The target is a DUF1540 domain-containing protein from Clostridium.

Target sequence: MRDLCECSGFERNCCCENNSQDPCSTIGNIQNDLCDMKANLAEIKANLLNLVRIMCICNGCICDEEQELLLAIERGVNDATSTLAQTRKNINSLNNDIC

Starting binder: DIIEIIDELIEKVEEMDEEKSSLAKLILKGLENILELAEKVDPSADDIGTDEIEEEVEEFIQKFNRLVIEISKFMLS

Here is the predicted structure of the unmutated complex.
């Protein structure tokens, strides 16, 4: 329910309808958890960029070695986000096939 | 171990300037939240049973663990 949860489609608040062990409830929980992971990754990226801005303002420019690490981190966030997006796509397909 | 790395980062963050420490704490909270969520995603539960989803969740976890290591290199340096 955060504005950071950007589940697509029927998103009226990605909720778990059931409390039993049926597969559709389990898939719904996985969909919600993947959406929350995406929101957390987006926040991590935003906070890293802000940290870099502070380091540049307060201490001048960060050195080349720290900049290379920051770029590697940004690529890592994007790579993890892309993998997560693929997983969400496949769980949504499973939801459509079973539910 | 990723949990040990996060614990080490928490200790280091307490030594940072207040402004940097505030952002670093938000980053660490996000990492911890993802770790908790990843433990809850169990595609091997009896009623799901698809190998493709399991493989993709494991791939995400591997990339996330790598991300934690890169963040630690940045923050501990």
């Amino acid at each position: 329910m955060r504005d950071l949860c950007e589940c697509s489609g029927f998103e009226r608040n990605c909720c778990c309808e059931n409390n039993s062990q049926d597969p559709c409830s389990t898939i719904g929980n996985i969909q919600n958890d993947l959406c929350d992971m995406k929101a957390n990754l987006a926040e991590i990226k935003a906070n890293l960029l802000n940290l870099v801005r502070i380091m540049c303002i307060c201490n001048g420019c960060i050195c080349d070695e720290e900049q290379e690490l920051l770029l590697a981190i940004e690529r890592g966030v994007n790579d993890a986000t892309s993998t997560l997006a693929q997983t969400r796509k496949n769980i949504n397909s499973l939801n459509n096939d079973i539910c | 171990d990723i949990i040990e790395i996060i614990d080490e980062l928490i200790e280091k963050v307490e030594e940072m300037d207040e402004e940097k420490s505030s952002l670093a704490k938000l980053i660490l909270k996000g990492l911890e939240n993802i770790l908790e969520l990843a433990e809850k995603v169990d595609p091997s539960a009896d009623d799901i049973g698809t190998d493709e989803i399991e493989e993709e969740v494991e791939e995400f976890i591997q990339k996330f663990n790598r991300l934690v290591i890169e963040i630690s290199k940045f923050m501990l340096s």

All structures and binding outcomes here are computed rather than measured.

What do Glu19Lys and Ile53Gln do to the binder's predicted affinity? They lower it sharply. In the starting design, Glu19 rests against the target's Ile54, and Ile53 against its Asn90 and Ile91. The variant has no reliable placement on the target. Trading greasy isoleucine for polar glutamine may weaken a hydrophobic contact, but the charge reversal at position 19 could also be responsible.

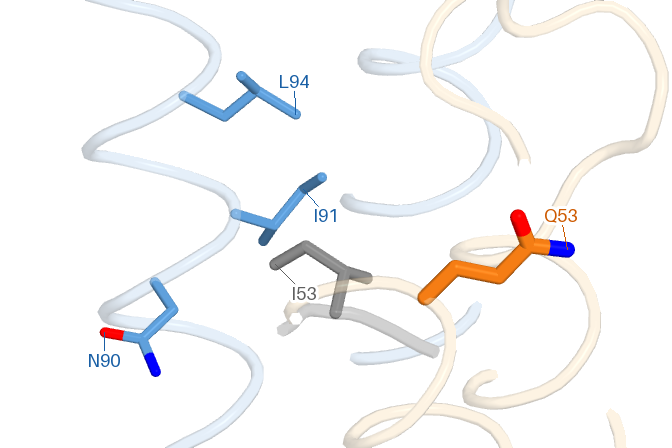
Ile53Gln laid onto the earlier pose near the target's Asn90, Ile91 and Leu94, with the old side chain gray, the new one orange and target residues blue. These views use one predicted model apiece and draw its polar contacts as dashes; a bond that most other predictions lack is treated as absent in the text.

Does Val41His gain or lose affinity relative to the working design? It is predicted to lose a great deal. The binder's Val41, on its second helix, touches the target's Asp33 and Met37, and with histidine there the complex becomes uncertain. A larger, more polar ring probably fits poorly where compact valine sits.

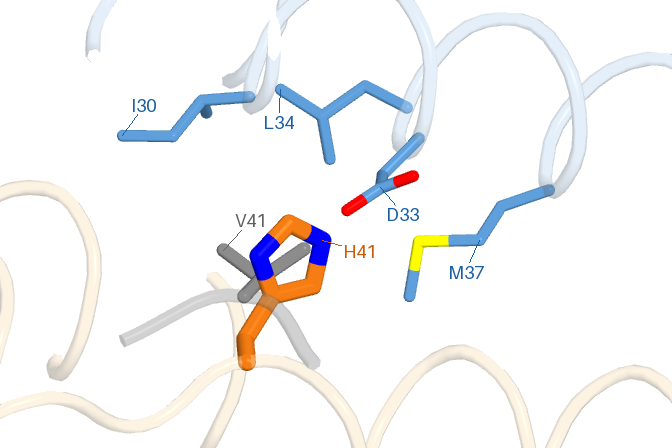
Val41His beside the target's Ile30, Asp33, Leu34 and Met37.

If the working design acquires Asp47Leu, which way does predicted binding move? Downward. The binder's Asp47 has no lasting contact with the target, and the leucine variant settles into no dependable pose, so the contacts leave this drop unexplained.

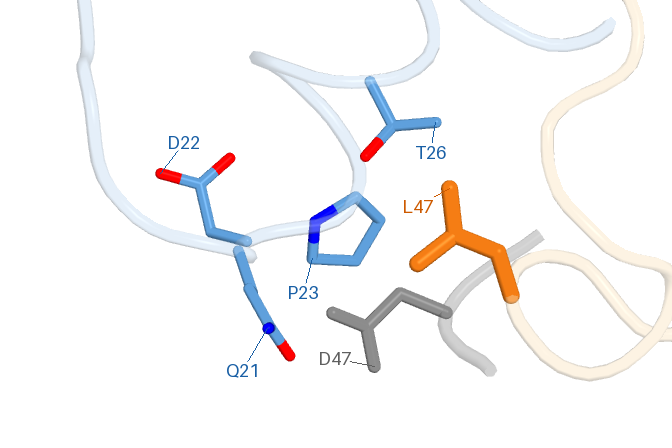
Asp47Leu laid onto the earlier pose near the target's Gln21, Asp22, Pro23 and Thr26.

Should Phe74Leu count as a gain in binding? No, it is modelled as a large loss. Phe74, near the end of the binder's third helix, nestles among the target's Leu51, Met55, Leu69 and Ile73. With leucine, no convincing complex emerges. Both side chains are hydrophobic, so the ring's size and flat shape seem to matter.

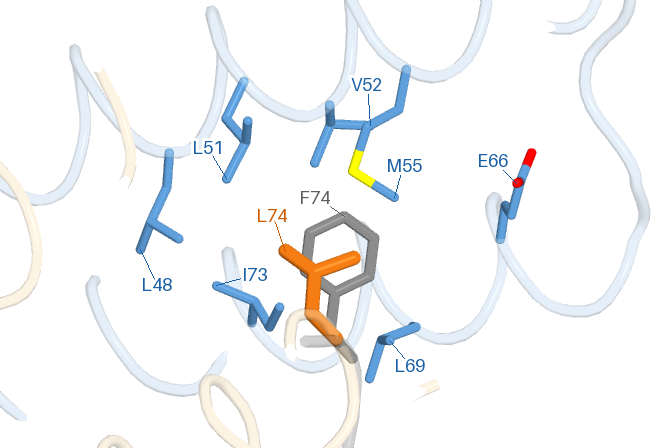
Phe74Leu among target residues including Leu51, Met55, Leu69 and Ile73.

Are Leu37Tyr and Ile71Leu bad news for binding? Yes, predicted binding suffers badly. The binder's Leu37 lies against the target's Asp33, Asp36 and Met37, while its Ile71 only grazes the target's Ile44 and Ile73. The variant cannot be placed reliably. Tyrosine may crowd the target, though neither edit is tested alone.

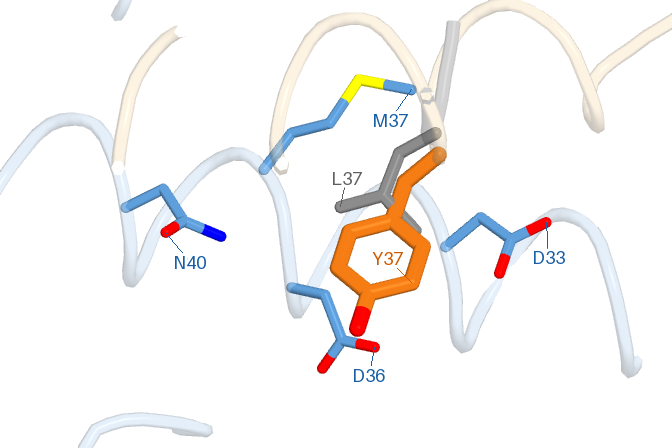
Leu37Tyr laid onto the earlier pose beside the target's Asp33, Asp36, Met37 and Asn40.

Is the binder improved by Glu56Asp and Glu70Asn? It appears so, by a wide predicted margin. The shorter Asp56 gives up the target's Gln86 but keeps the contact with Thr87 and the hydrogen bond to Asn90. Where Glu70 merely brushes the target's Ala72 and Ile73, Asn70 sits against Leu69 and Ile73. Removing a charge beside these nonpolar residues could help, although the credit cannot be divided. Both edits join the working design.

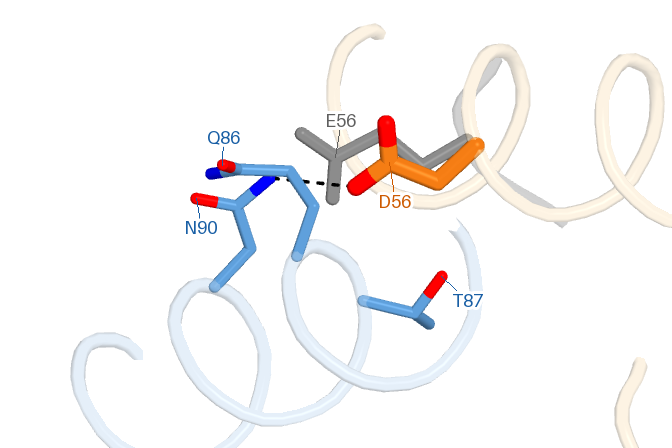
Glu56Asp beside the target's Gln86, Thr87 and Asn90.

What does Phe60Tyr do to predicted affinity? It lowers it steeply. The new ring touches the same target residues as the old: Met37, Ala80, Thr83 and Leu84. Farther off, the binder's Lys20 loses the target's Met55, and its Leu23 loses the target's Asn47. The mostly nonpolar pocket probably accommodates the added hydroxyl poorly.

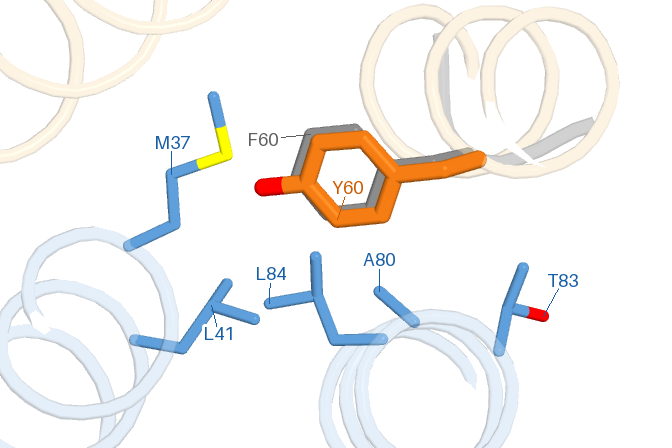
Phe60Tyr among the target's Met37, Leu41, Ala80, Thr83 and Leu84.

Do Asn70Ser and Phe74Leu gain or lose affinity? They lose heavily in the prediction. Ser70 keeps the target's Ile73 but lets go of Leu69. Leu74 holds the target's Val52, Met55 and Leu69 and picks up Ile73, yet misses Leu48 and Leu70, which phenylalanine reaches. Since Phe74Leu also costs binding alone, an underfilled pocket is a likely contributor.

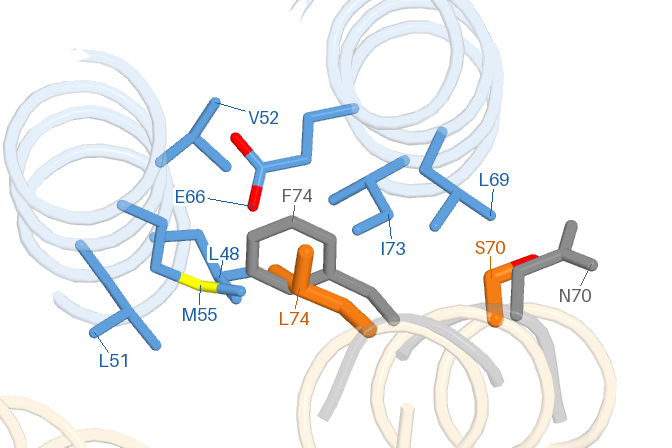
Phe74Leu and Asn70Ser near target residues including Leu48, Val52, Met55, Leu69 and Ile73.

Suppose the working design takes on Leu23Glu and Lys63Arg: where does predicted binding go? Far downward. The binder's Leu23 spans the target's Asn47, Asn50, Leu51 and Ile54, whereas glutamate retains only Asn50 and Leu51. Arg63 keeps the hydrogen bond to the target's Thr83 and adds a salt bridge to Asp79, but loses Ala80. A charge beside hydrophobic side chains at position 23 may cost more than the salt bridge returns.

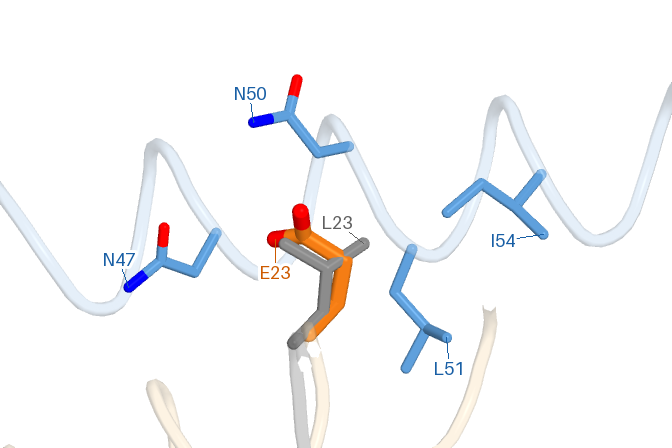
Leu23Glu beside the target's Asn47, Asn50, Leu51 and Ile54.

Do Glu52Arg, Phe60Thr, Lys63Arg and Phe74Ile make a gain-of-binding variant? No, a large loss is predicted. No trustworthy pose remains. The binder's Glu52 only skims the target's Asn90, and its Lys63 bonds to the target's Thr83. The stronger suspects are the edits at 60 and 74, which put smaller, branched side chains into pockets already sensitive to substitution.

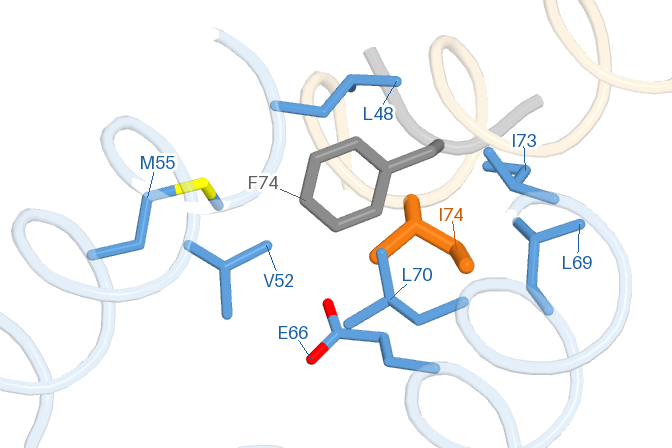
Phe74Ile laid onto the earlier pose among target residues including Leu48, Val52, Met55, Leu69 and Leu70.

Is Asp47Leu bad news for the current working design? No, it is good news: predicted binding rises. Neither side chain makes a steady target contact, though the binder's Ser44 now meets the target's Ile30. Any benefit is presumably indirect. The same edit hurts before Asp56 and Asn70 are present, so its effect appears to depend on the surrounding sequence. Leu47 is carried forward.

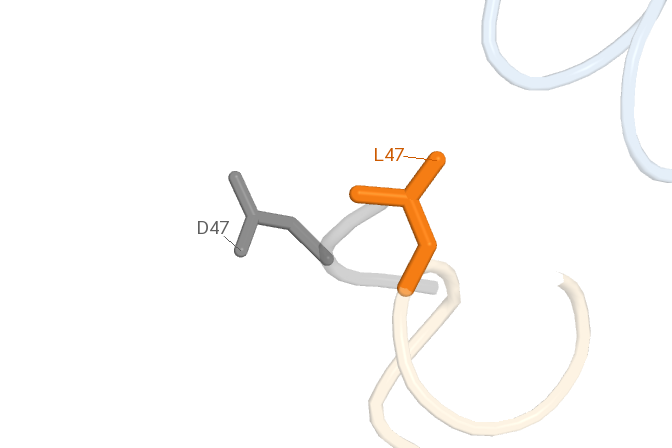
Asp47Leu, with no target residue close enough to draw.

Do Ile27Tyr, Gly30Val, Val41Lys and Ile71Leu improve the binder? It appears not; modelled binding is much worse. In the working design, Ile27 meets the target's Asn47 and Leu48, Gly30 lies just by its Asn40 and Ile44, Val41 touches its Asp33, and Ile71 its Leu48 and Ile73. The variant's placement is uncertain. Enlarging several side chains along the second helix may hold it away from the target.

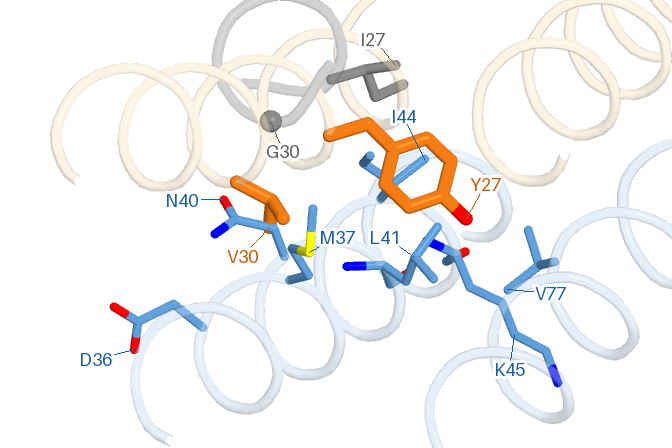
Ile27Tyr and Gly30Val laid onto the earlier pose near target residues including Asn40, Leu41 and Ile44.

What do Lys20Arg, Leu37Phe, Val41Gly and Val57Ala do to predicted affinity? They cut it severely. The binder's Lys20 normally lies along the target's Leu51, Ile54 and Met55, while its Val57 hardly reaches the target's Thr87. Again no reliable complex forms. A ring at position 37 may crowd the target's Asp33 and Met37, and glycine at 41 removes a side chain and tends to loosen helices. No single edit can be blamed.

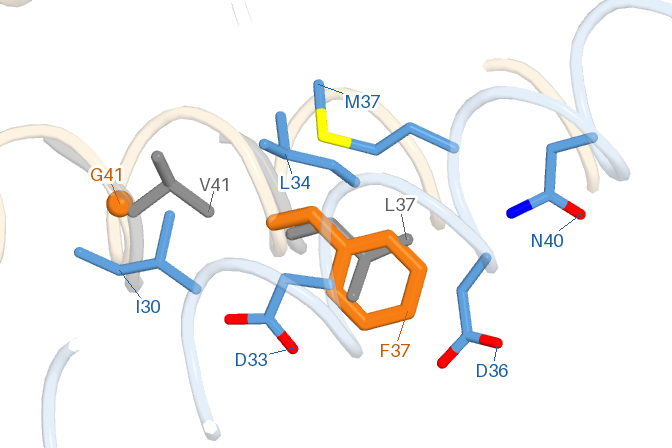
Leu37Phe and Val41Gly near target residues including Asp33, Asp36 and Met37.

Do Ser44Lys, Phe60Tyr, Leu67Ile and Ser77Val gain or lose affinity? The prediction is a large loss. Lys44 adds a salt bridge to the target's Asp33, Tyr60 hydrogen-bonds to its Thr87, and Val77 meets its Glu65 and Glu66. However, Tyr60 leaves the target's Leu41 and Ala80, Ile67 trades the target's Ile73 for Gly76, and the binder's Asn33 loses its hydrogen bond to the target's Asn40. Phe60Tyr is costly alone, and new polar bonds apparently fail to compensate.

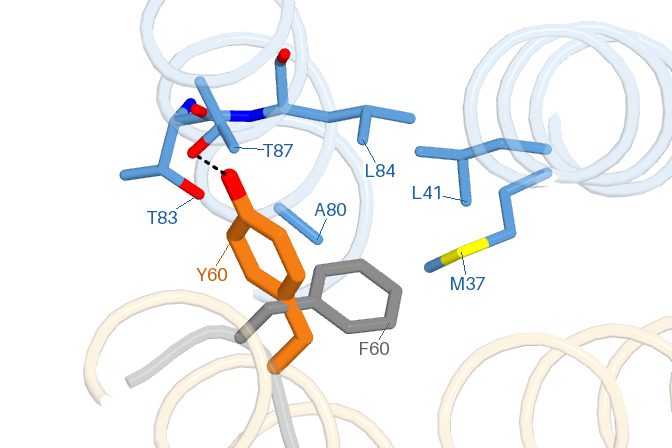
Phe60Tyr among the target's Met37, Leu41, Ala80, Thr83, Leu84 and Thr87.

With Glu19Pro, Leu23Pro, Leu37Ser and Lys40Arg, which way does predicted binding move? Upward. Pro19 keeps the target's Ile54 and adds Cys58, while Pro23 keeps Asn47, Leu51 and Ile54 but drops Asn50. Ser37 stays against the target's Asp33 and Met37, releasing Asp36, and Arg40 preserves lysine's salt bridge to that same Asp33. The binder's Lys20 also gains a hydrogen bond to the target's Asn59.

Proline often disrupts helices, but near the start of this one, its compact nonpolar ring may seat well against the target. The gain belongs to the whole set, and all four edits enter the working design.

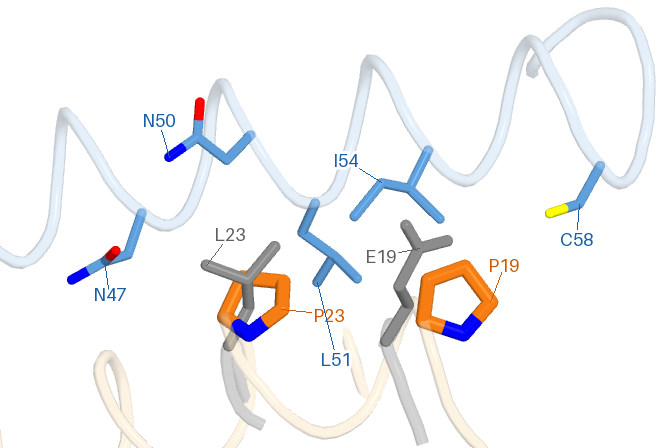
Leu23Pro and Glu19Pro beside the target's Asn47, Asn50, Leu51, Ile54 and Cys58.

Should Leu26Lys and Ser44Asn count as a gain in binding? No, the predicted effect is about neutral. Lys26 touches the target's Asn47 just as leucine does, and Asn44 keeps the target's Ile30 while adding Thr26. The binder's Lys20 loses its hydrogen bond to the target's Asn59. Both edited positions seem to tolerate these polar replacements, but the working design stays as it is.

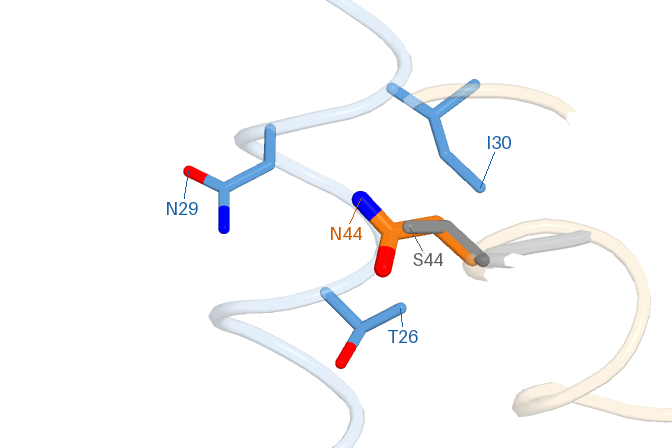
Ser44Asn beside the target's Thr26, Asn29 and Ile30.

Are Lys20Glu and Leu26Lys bad news for binding? Yes, predicted binding suffers. Lys26 again keeps the target's Asn47, but Glu20 makes no lasting contact, giving up the target's Leu51, Met55 and Asn59. The neighboring Pro19 also comes away from the target's Ile54 and Cys58. With Leu26Lys tolerated in the previous step, Lys20Glu is the likelier cause: shorter, acidic glutamate may be a poor substitute for lysine's long hydrocarbon stem.

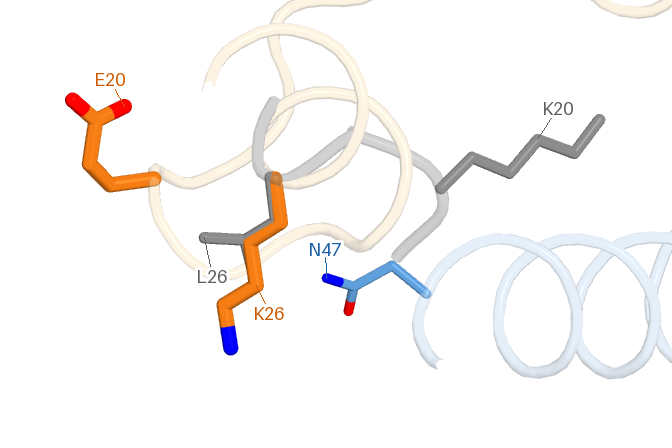
Lys20Glu and Leu26Lys with the target's Asn47, the old binder laid onto the new pose.

The best design overall carries Glu19Pro, Leu23Pro, Leu37Ser, Lys40Arg, Asp47Leu, Glu56Asp and Glu70Asn. It is predicted to bind far better than the start, with a confidently modelled interface.

Final binder: DIIEIIDELIEKVEEMDEPKSSPAKLILKGLENILESAERVDPSADLIGTDEIEEDVEEFIQKFNRLVINISKFMLS

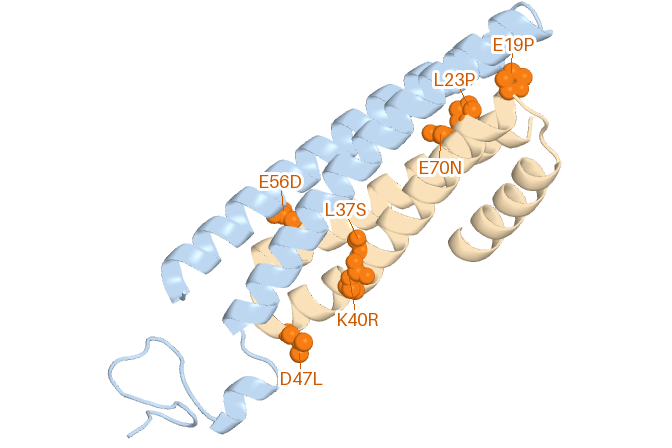
The final complex, with the target pale blue, the binder pale orange and side chains that differ from the start as orange spheres.

The predictions favor a binder whose second and third helices lay closely fitting nonpolar side chains along the target's helices. The clearest preferences are for phenylalanine at binder position 60, against the target's Met37, Ala80 and Leu84, and at 74, against its Leu48, Val52, Met55, Leu69 and Leu70. Compact valine suits position 41. The binder's Ile27, Ile34, Ile53 and Leu67 extend this hydrophobic surface, though none is tested alone.

Polar contacts accompany that core: binder Lys20 with target Asn59, binder Asn33 with target Asn40, binder Arg40 with target Asp33, binder Asp56 with target Asn90, and binder Lys63 with target Thr83. Prolines at binder positions 19 and 23, serine at 37 and asparagine at 70 are favored as parts of combined edits, while leucine at 47 helps in only one of the sequences tried.

The predictions argue most directly against tyrosine at binder position 60, leucine at 74 and histidine at 41. With less certainty, they discourage aromatic rings at 37, glutamate at 20 or 23, and giving up nonpolar fit in exchange for an extra salt bridge.